Side-chain swaps in a minibinder against YkrK

The target is the uncharacterized protein YkrK from Bacillus subtilis.

Target sequence: MNIFKLSRTDMVRLLYSLKGQGEHSPLDILVQSANMSAEKAANHLEIPEFLTRYERKKQKKEYGLSTNEIVELGNLCELTSLKSTAIQNWVKRDIKDLIGHPELGKKYSIEQAVILLIVRDLKSIYDFEHIRAILKVAFNTISDRSDDVISPIAYYESCAYVLDAIHHQDTPSMKESNLQEIAEQETERLRHRFEELNDSQWLKIRQIIAITVLSILTFHIQATAHKMTADIL

Starting binder sequence: MISAEIALNTLPEIFNMIQANPKHAKYAPQLRELFFRHIDITRAAKRGDPRAEGDMQALIPEARRLRAAVRGD

This is the structural model for those sequences.
Amino acid sequence: MNIFKLSRTDMVRLLYSLKGQGEHSPLDILVQSANMSAEKAANHLEIPEFLTRYERKKQKKEYGLSTNEIVELGNLCELTSLKSTAIQNWVKRDIKDLIGHPELGKKYSIEQAVILLIVRDLKSIYDFEHIRAILKVAFNTISDRSDDVISPIAYYESCAYVLDAIHHQDTPSMKESNLQEIAEQETERLRHRFEELNDSQWLKIRQIIAITVLSILTFHIQATAHKMTADIL
Amino acid sequence: MISAEIALNTLPEIFNMIQANPKHAKYAPQLRELFFRHIDITRAAKRGDPRAEGDMQALIPEARRLRAAVRGD
């Protein structure tokens, strides 16, 4: 039985809903996404308990997440594979300086959870030291949301839009110059969403979004090869 | 389980009908309750609760009655 997975754009909708924003509840977003799927097997929807608890409270405020809930949330999305032990090590040790302390009492904010999703995406190619350097471009003082150049959710959302646009390319070439050109061009189409950035800032943000998109595609290629290997061994 | 598949198909159909016509918005609370019951029953089935299949069988006629009510309005 196949488990339905959210597209990245639908994950963005869910993330905003969990911040208490948007017009649709988490349940509505999940049902809409599953119902729009073309695959019969992809319509088997598994809903984490914390989402039904949030839905039942009918409060339009941000939901604070435990590390286990971050894992459950992230694993609803396609091309995302989180392990509870990894996330615990990241927040306690490996990137504690990047994530900071839980912003909602003992719970993590949606923005902190999104940073963890971005870190997972970058881990396909980069070690933690390179990830810190990349994310410092977007966030300046990494654990301080007040000086972010763009928010973590805006970063994640931009990657989702670029991936969607690349998916709709008719015949993409795997040549290096073409991959770089496509990623940068599709990211450039988002310029209007960041009008507050000067050109120097935008160039840097565009580059890290494009780099992150390439890292996500790398994970997809790796996952495909692993699946093919499992089929013959 | 076959009954879970039937419930899973019926509830999204009602959702789509409600989304397509604003006068059907009054059925949304009933649909929402049926979705939560379906979720609870599915979780009970995963825990091995022997009542889960019977509970799902009971859900199906309620879902079909709601679908008929929306269709007739």

All structures and binding effects described here are computed, and none has been measured.

The first mutant, F36H+R43W, alters helix 2 of the starting binder, the initial reference, whose placement on YkrK is too uncertain to assign contacts. Predicted binding gets worse. The mutant cannot be placed reliably either, so contacts offer no explanation.

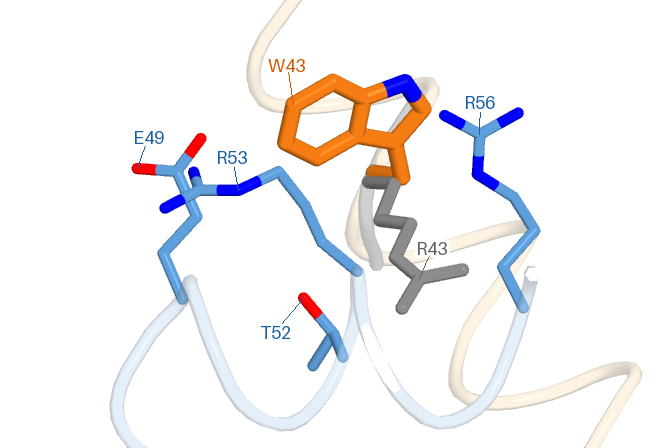
R43W near target Glu49, Thr52, Arg53 and Arg56, with the old binder overlaid on the new pose, the old side chain gray, the new orange and target residues blue. These views use one predicted model apiece and draw its polar contacts as dashes; the description keeps to bonds found in a majority of the models.

I39T replaces binder Ile39 in helix 2, whose partners are likewise uncertain. Benchmarked against the reference, it ranks lower for predicted binding. No dependable pose emerges, though the result suggests that a small polar side chain serves less well here than a hydrophobic one.

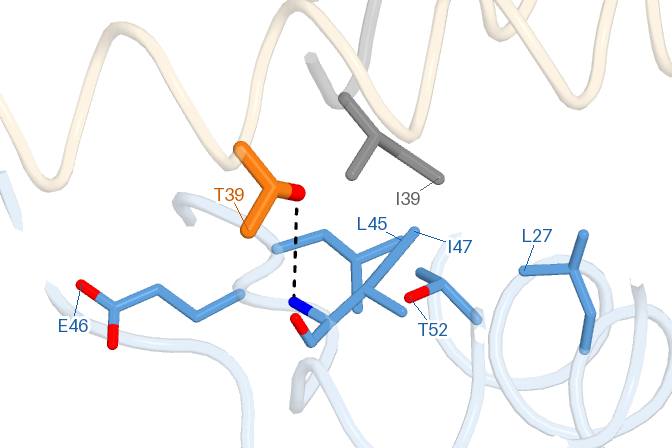
I39T with target Leu27, Leu45, Glu46, Ile47 and Thr52.

P12F replaces a proline in binder helix 1, again without assignable contacts. The swap is predicted to make a far better binder, and this mutant becomes the reference. The complex now has a well-defined pose, with binder Phe12 against target Val31, Ala34 and Asn35. The ring probably buries a partly hydrophobic patch, and removing proline may also steady the helix.

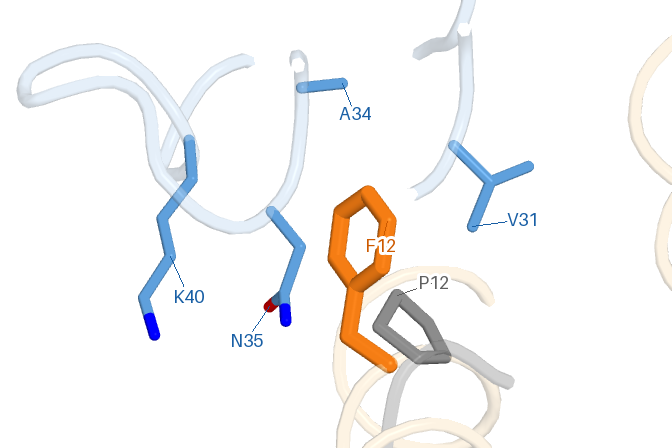
P12F with target Val31, Ala34, Asn35 and Lys40.

L8M+F15W changes two helix 1 residues: Leu8, which rests on target His44, and Phe15, which covers target Val31 and Gln32. Introducing the pair leaves predicted affinity about the same, and neither is kept. Binder Met8 meets target Asn43, His44 and Leu45, while Trp15 retains the old ring's partners. Helix 2 gains some contacts and loses others, so the changes may offset one another.

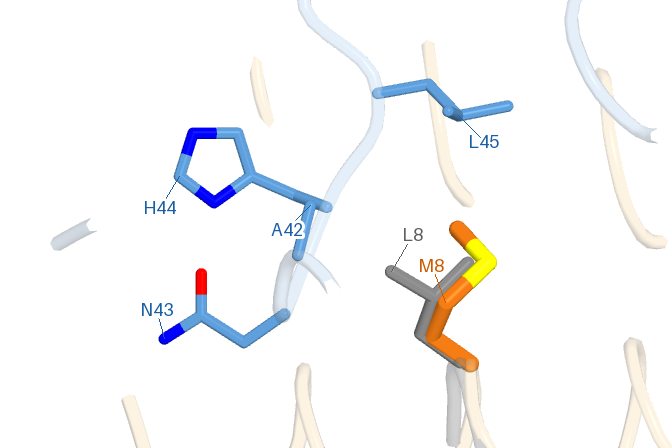
L8M with target Ala42, Asn43, His44 and Leu45.

E5Y replaces binder Glu5, which lies against target Asn43 from helix 1. Computed affinity stands below that of the reference. The tyrosine touches target Ala41 instead, while binder Leu8 and Thr42 lose target His44 and binder Ile39 loses target Thr52. The bulky ring may shift how both helices sit.

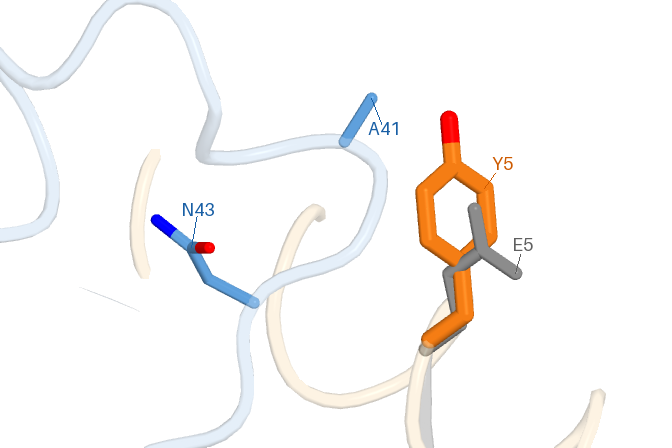
E5Y with target Ala41 and Asn43.

M1S changes the binder's first residue, a loop methionine that only grazes target Asn43. Predicted binding stays about where it was, and the swap is set aside. The serine just brushes target His44, so the terminus probably contributes little. Binder Leu8 moves from target His44 to Asn43 and binder Thr42 also leaves that histidine, at no evident cost.

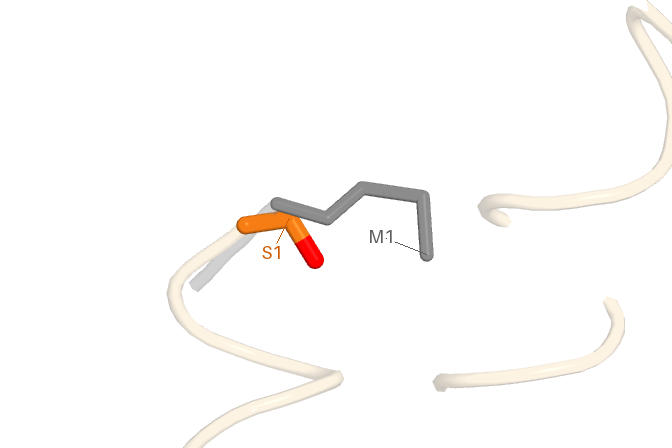
M1S, with no target residue near enough to draw.

E5M+N16L replaces two polar residues in helix 1: Glu5, beside target Asn43, and Asn16, which hydrogen-bonds to target Asn35. The mutant ranks far below the reference for predicted binding. It no longer has a reliable pose. Leucine cannot make the side-chain hydrogen bond, a plausible cause, but the two swaps cannot be separated.

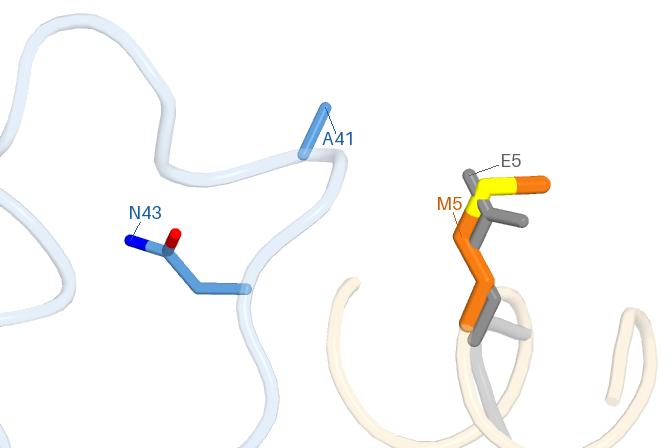
E5M with target Ala41 and Asn43.

H38L+D40W alters helix 2, where binder His38 leans on target His44 and binder Asp40 forms a salt bridge with target Arg56. The pair is predicted to make a far poorer binder. Leu38 only skims target Leu45, and Trp40 finds no lasting partner. Despite new contacts elsewhere, binder Phe12 loses target Val31 and binder Ile39 loses target Thr52. Either swap could be unsettling the interface.

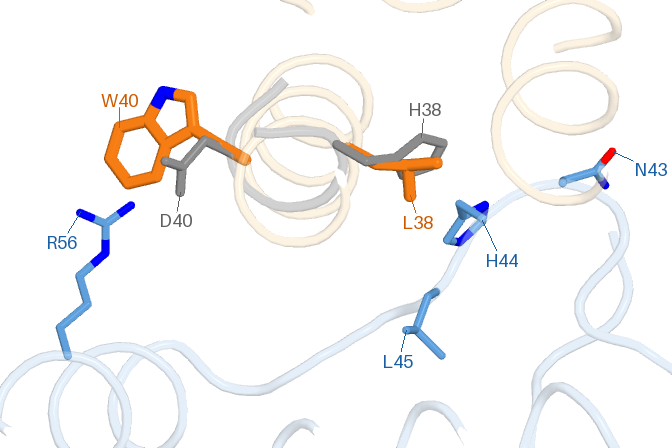
H38L+D40W with target Asn43, His44, Leu45 and Arg56.

F36L trims binder Phe36, which sits in helix 2 against target Leu27, Thr52, Glu55 and Arg56. Introducing it increases predicted affinity, and it joins P12F in the reference. Leu36 touches the same residues, so the contacts do not explain the gain. A smaller aliphatic side chain may simply fit this space more comfortably than a rigid ring.

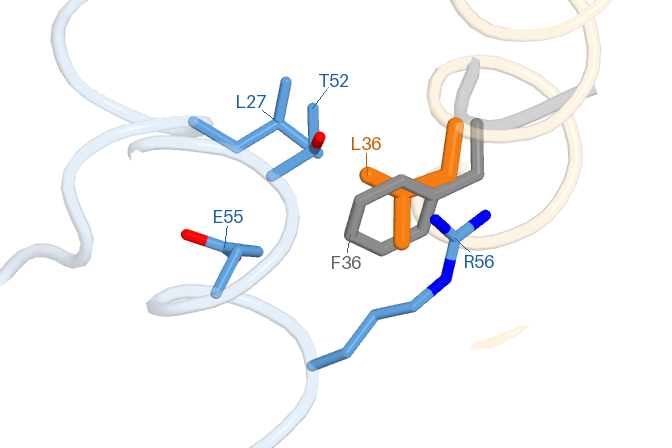
F36L with target Leu27, Thr52, Glu55 and Arg56.

F12N+D40W replaces binder Phe12, which covers target Val31, Ala34 and Asn35, and binder Asp40, the partner of target Arg56. Modelled affinity stands far below that of the reference. The binder can no longer be placed with confidence. Losing hydrophobic packing on one helix and a charge pair on the other is the likely reason, with each swap's share unknown.

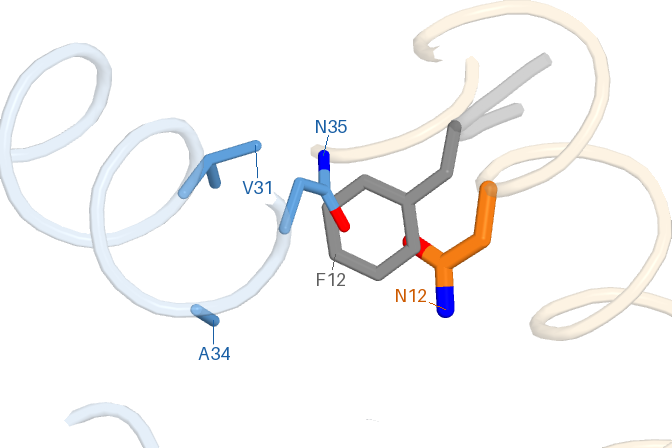
F12N with target Val31, Ala34 and Asn35.

T10I changes binder Thr10, a helix 1 residue with no persistent target contact. Predicted binding is essentially unchanged, and the reference stays. Ile10 also finds no steady partner, which probably explains the indifference. Binder Leu8 and Phe12 pick up target Ala41 without apparent benefit.

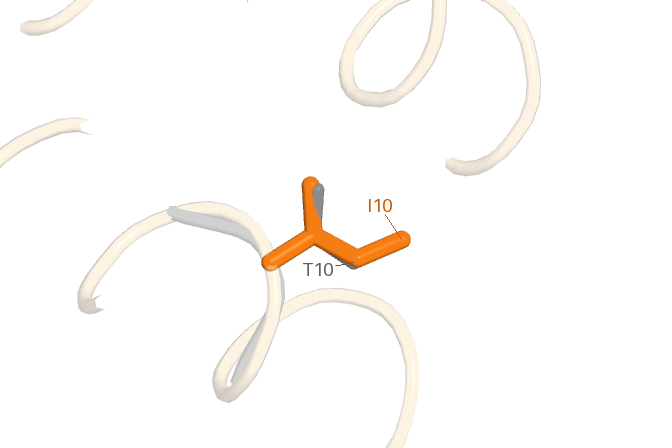
T10I, with no target residue within drawing range.

D40P puts proline in helix 2 in place of Asp40, which pairs with target Arg56. Benchmarked against the reference, the mutant ranks far lower for predicted binding. Pro40 makes no lasting target contact, and binder Leu8 slips from target His44 and Leu45. Binder Glu33 now pairs with target Arg56 without making up the loss, which suggests that the location of the bridge matters, that proline distorts the helix, or both.

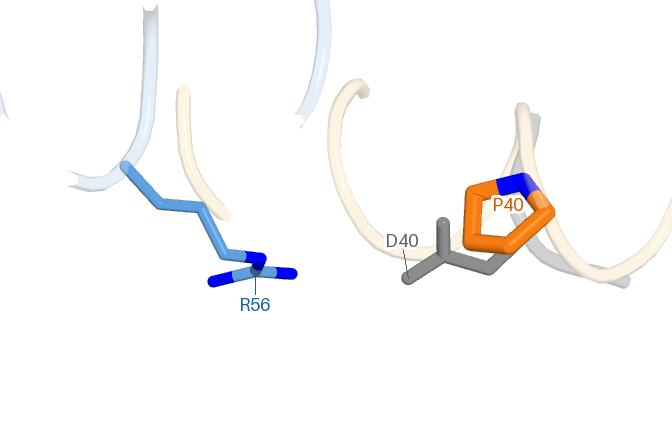
D40P with target Arg56.

K46R exchanges binder Lys46 in helix 2, salt-bridged to target Glu46, for another positive residue. It is predicted to leave the binder about as good as before and is not adopted. The arginine keeps the bridge, lies against the glutamate and adds a hydrogen bond to target His44. Either side chain seems able to supply the charge.

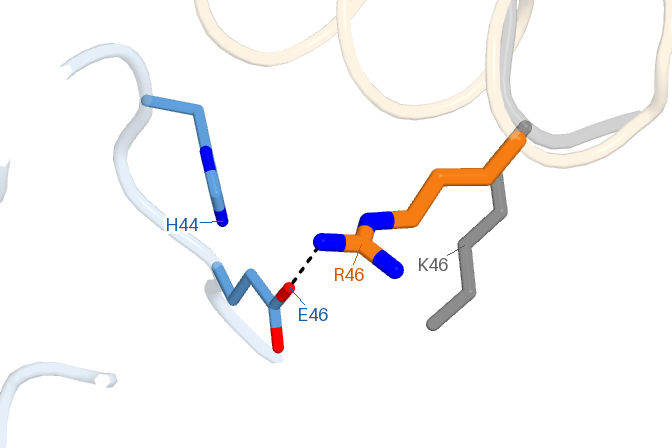
K46R with target His44 and Glu46.

F12A removes the helix 1 ring that lies across target Val31, Ala34 and Asn35. Introducing it decreases predicted affinity. Binder Ala12 scarcely reaches target Asn35. Because alanine suits a helix well, the drop suggests that phenylalanine contributes through its own packing, beyond any benefit of removing the original proline.

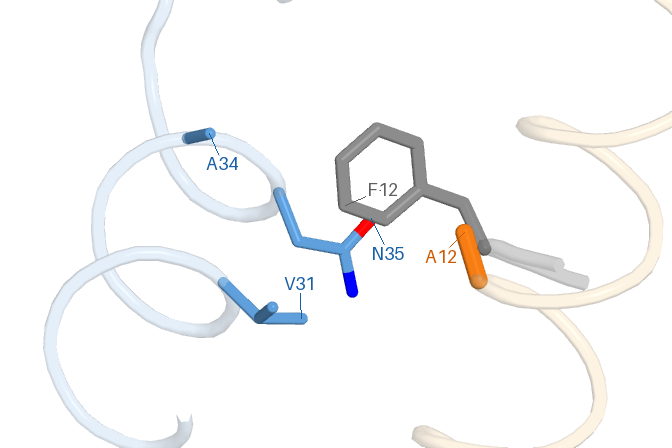
F12A with target Val31, Ala34 and Asn35.

F15Y+R32K changes both helices. Binder Phe15 rests on target Val31, Gln32 and Asn35, while binder Arg32 holds target Glu55 through packing, a salt bridge and a hydrogen bond to its backbone, close to the like charge of target Lys58. Predicted affinity stands slightly above that of the reference, and both swaps are carried forward. Tyr15 keeps the same partners. Lys32 forms salt bridges with target Asp28 and Glu55, hydrogen-bonds to target Ser25, touches target Leu27 and no longer crowds target Lys58. Reduced repulsion may help, but neither swap is tested alone, and binder Arg32 makes a similar shift in the K46R mutant without a gain.

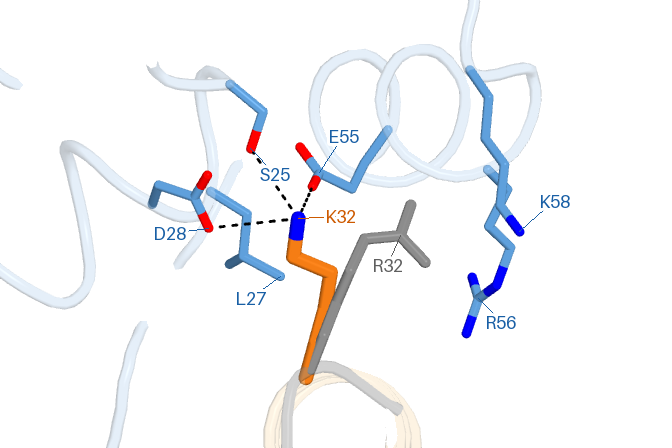
R32K with target Ser25, Leu27, Asp28, Glu55, Arg56 and Lys58.

R43M+K46R alters two positive residues in helix 2. Binder Arg43 hydrogen-bonds to target Thr52 and the backbone of target Ile47 and Pro48, lying along target Glu49, while binder Lys46 pairs with target Glu46. Predicted binding gets worse. Met43 touches only target Glu46, Arg46 keeps the salt bridge, and binder Glu5, Leu8 and Lys32 lose contacts. Since K46R alone is neutral on the previous reference, the likelier cause is R43M, whose side chain cannot donate those hydrogen bonds.

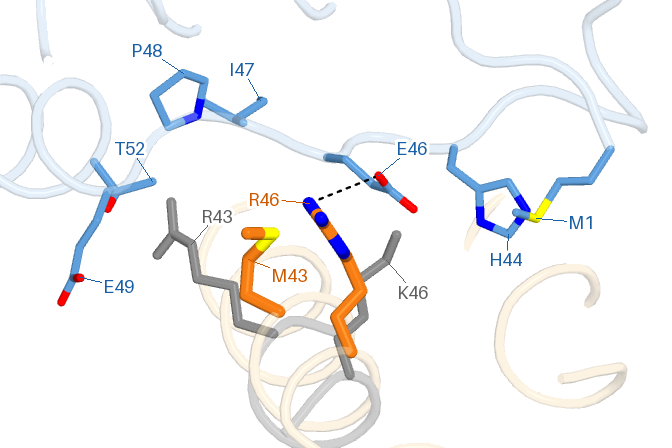
R43M+K46R with target His44, Glu46, Ile47, Pro48, Glu49 and Thr52.

The best design overall carries P12F+F15Y+R32K+F36L. It has a confidently modelled interface and is predicted to bind far better than the start.

Final binder sequence: MISAEIALNTLFEIYNMIQANPKHAKYAPQLKELFLRHIDITRAAKRGDPRAEGDMQALIPEARRLRAAVRGD

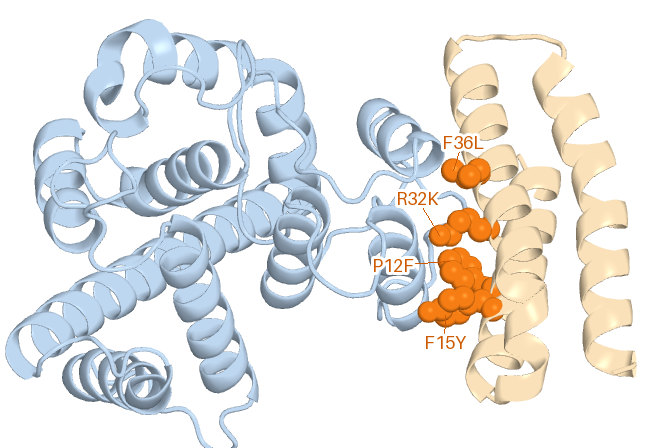
The whole final complex, with the target pale blue, the binder pale orange and side chains that differ from the start as orange spheres.

Against YkrK, the predictions favor two helices that present hydrophobic side chains bordered by polar ones. On binder helix 1, the clearest preference is for a large hydrophobic residue, phenylalanine, at position 12, over target Val31, Ala34 and Asn35. Position 15 appears to accept different aromatic rings, and binder Asn16 adds a hydrogen bond to target Asn35. On helix 2, leucine is favored over phenylalanine at position 36, against target Leu27, Thr52 and Arg56, and isoleucine over threonine at position 39, against target Leu45, Ile47 and Thr52.

Around this core, the predictions favor binder Glu5 beside target Asn43, binder Asp40 opposite target Arg56, and binder Arg43 donating hydrogen bonds to the target loop at Ile47 and Pro48. Positive side chains suit binder position 32, between target Asp28 and Glu55, and position 46, facing target Glu46. Several of these polar preferences rest on paired swaps and are less certain. The predictions argue against proline at binder position 12 or 40, a small residue at 12, tyrosine at 5, and trading the interface's hydrogen bonds and salt bridges for hydrophobic bulk.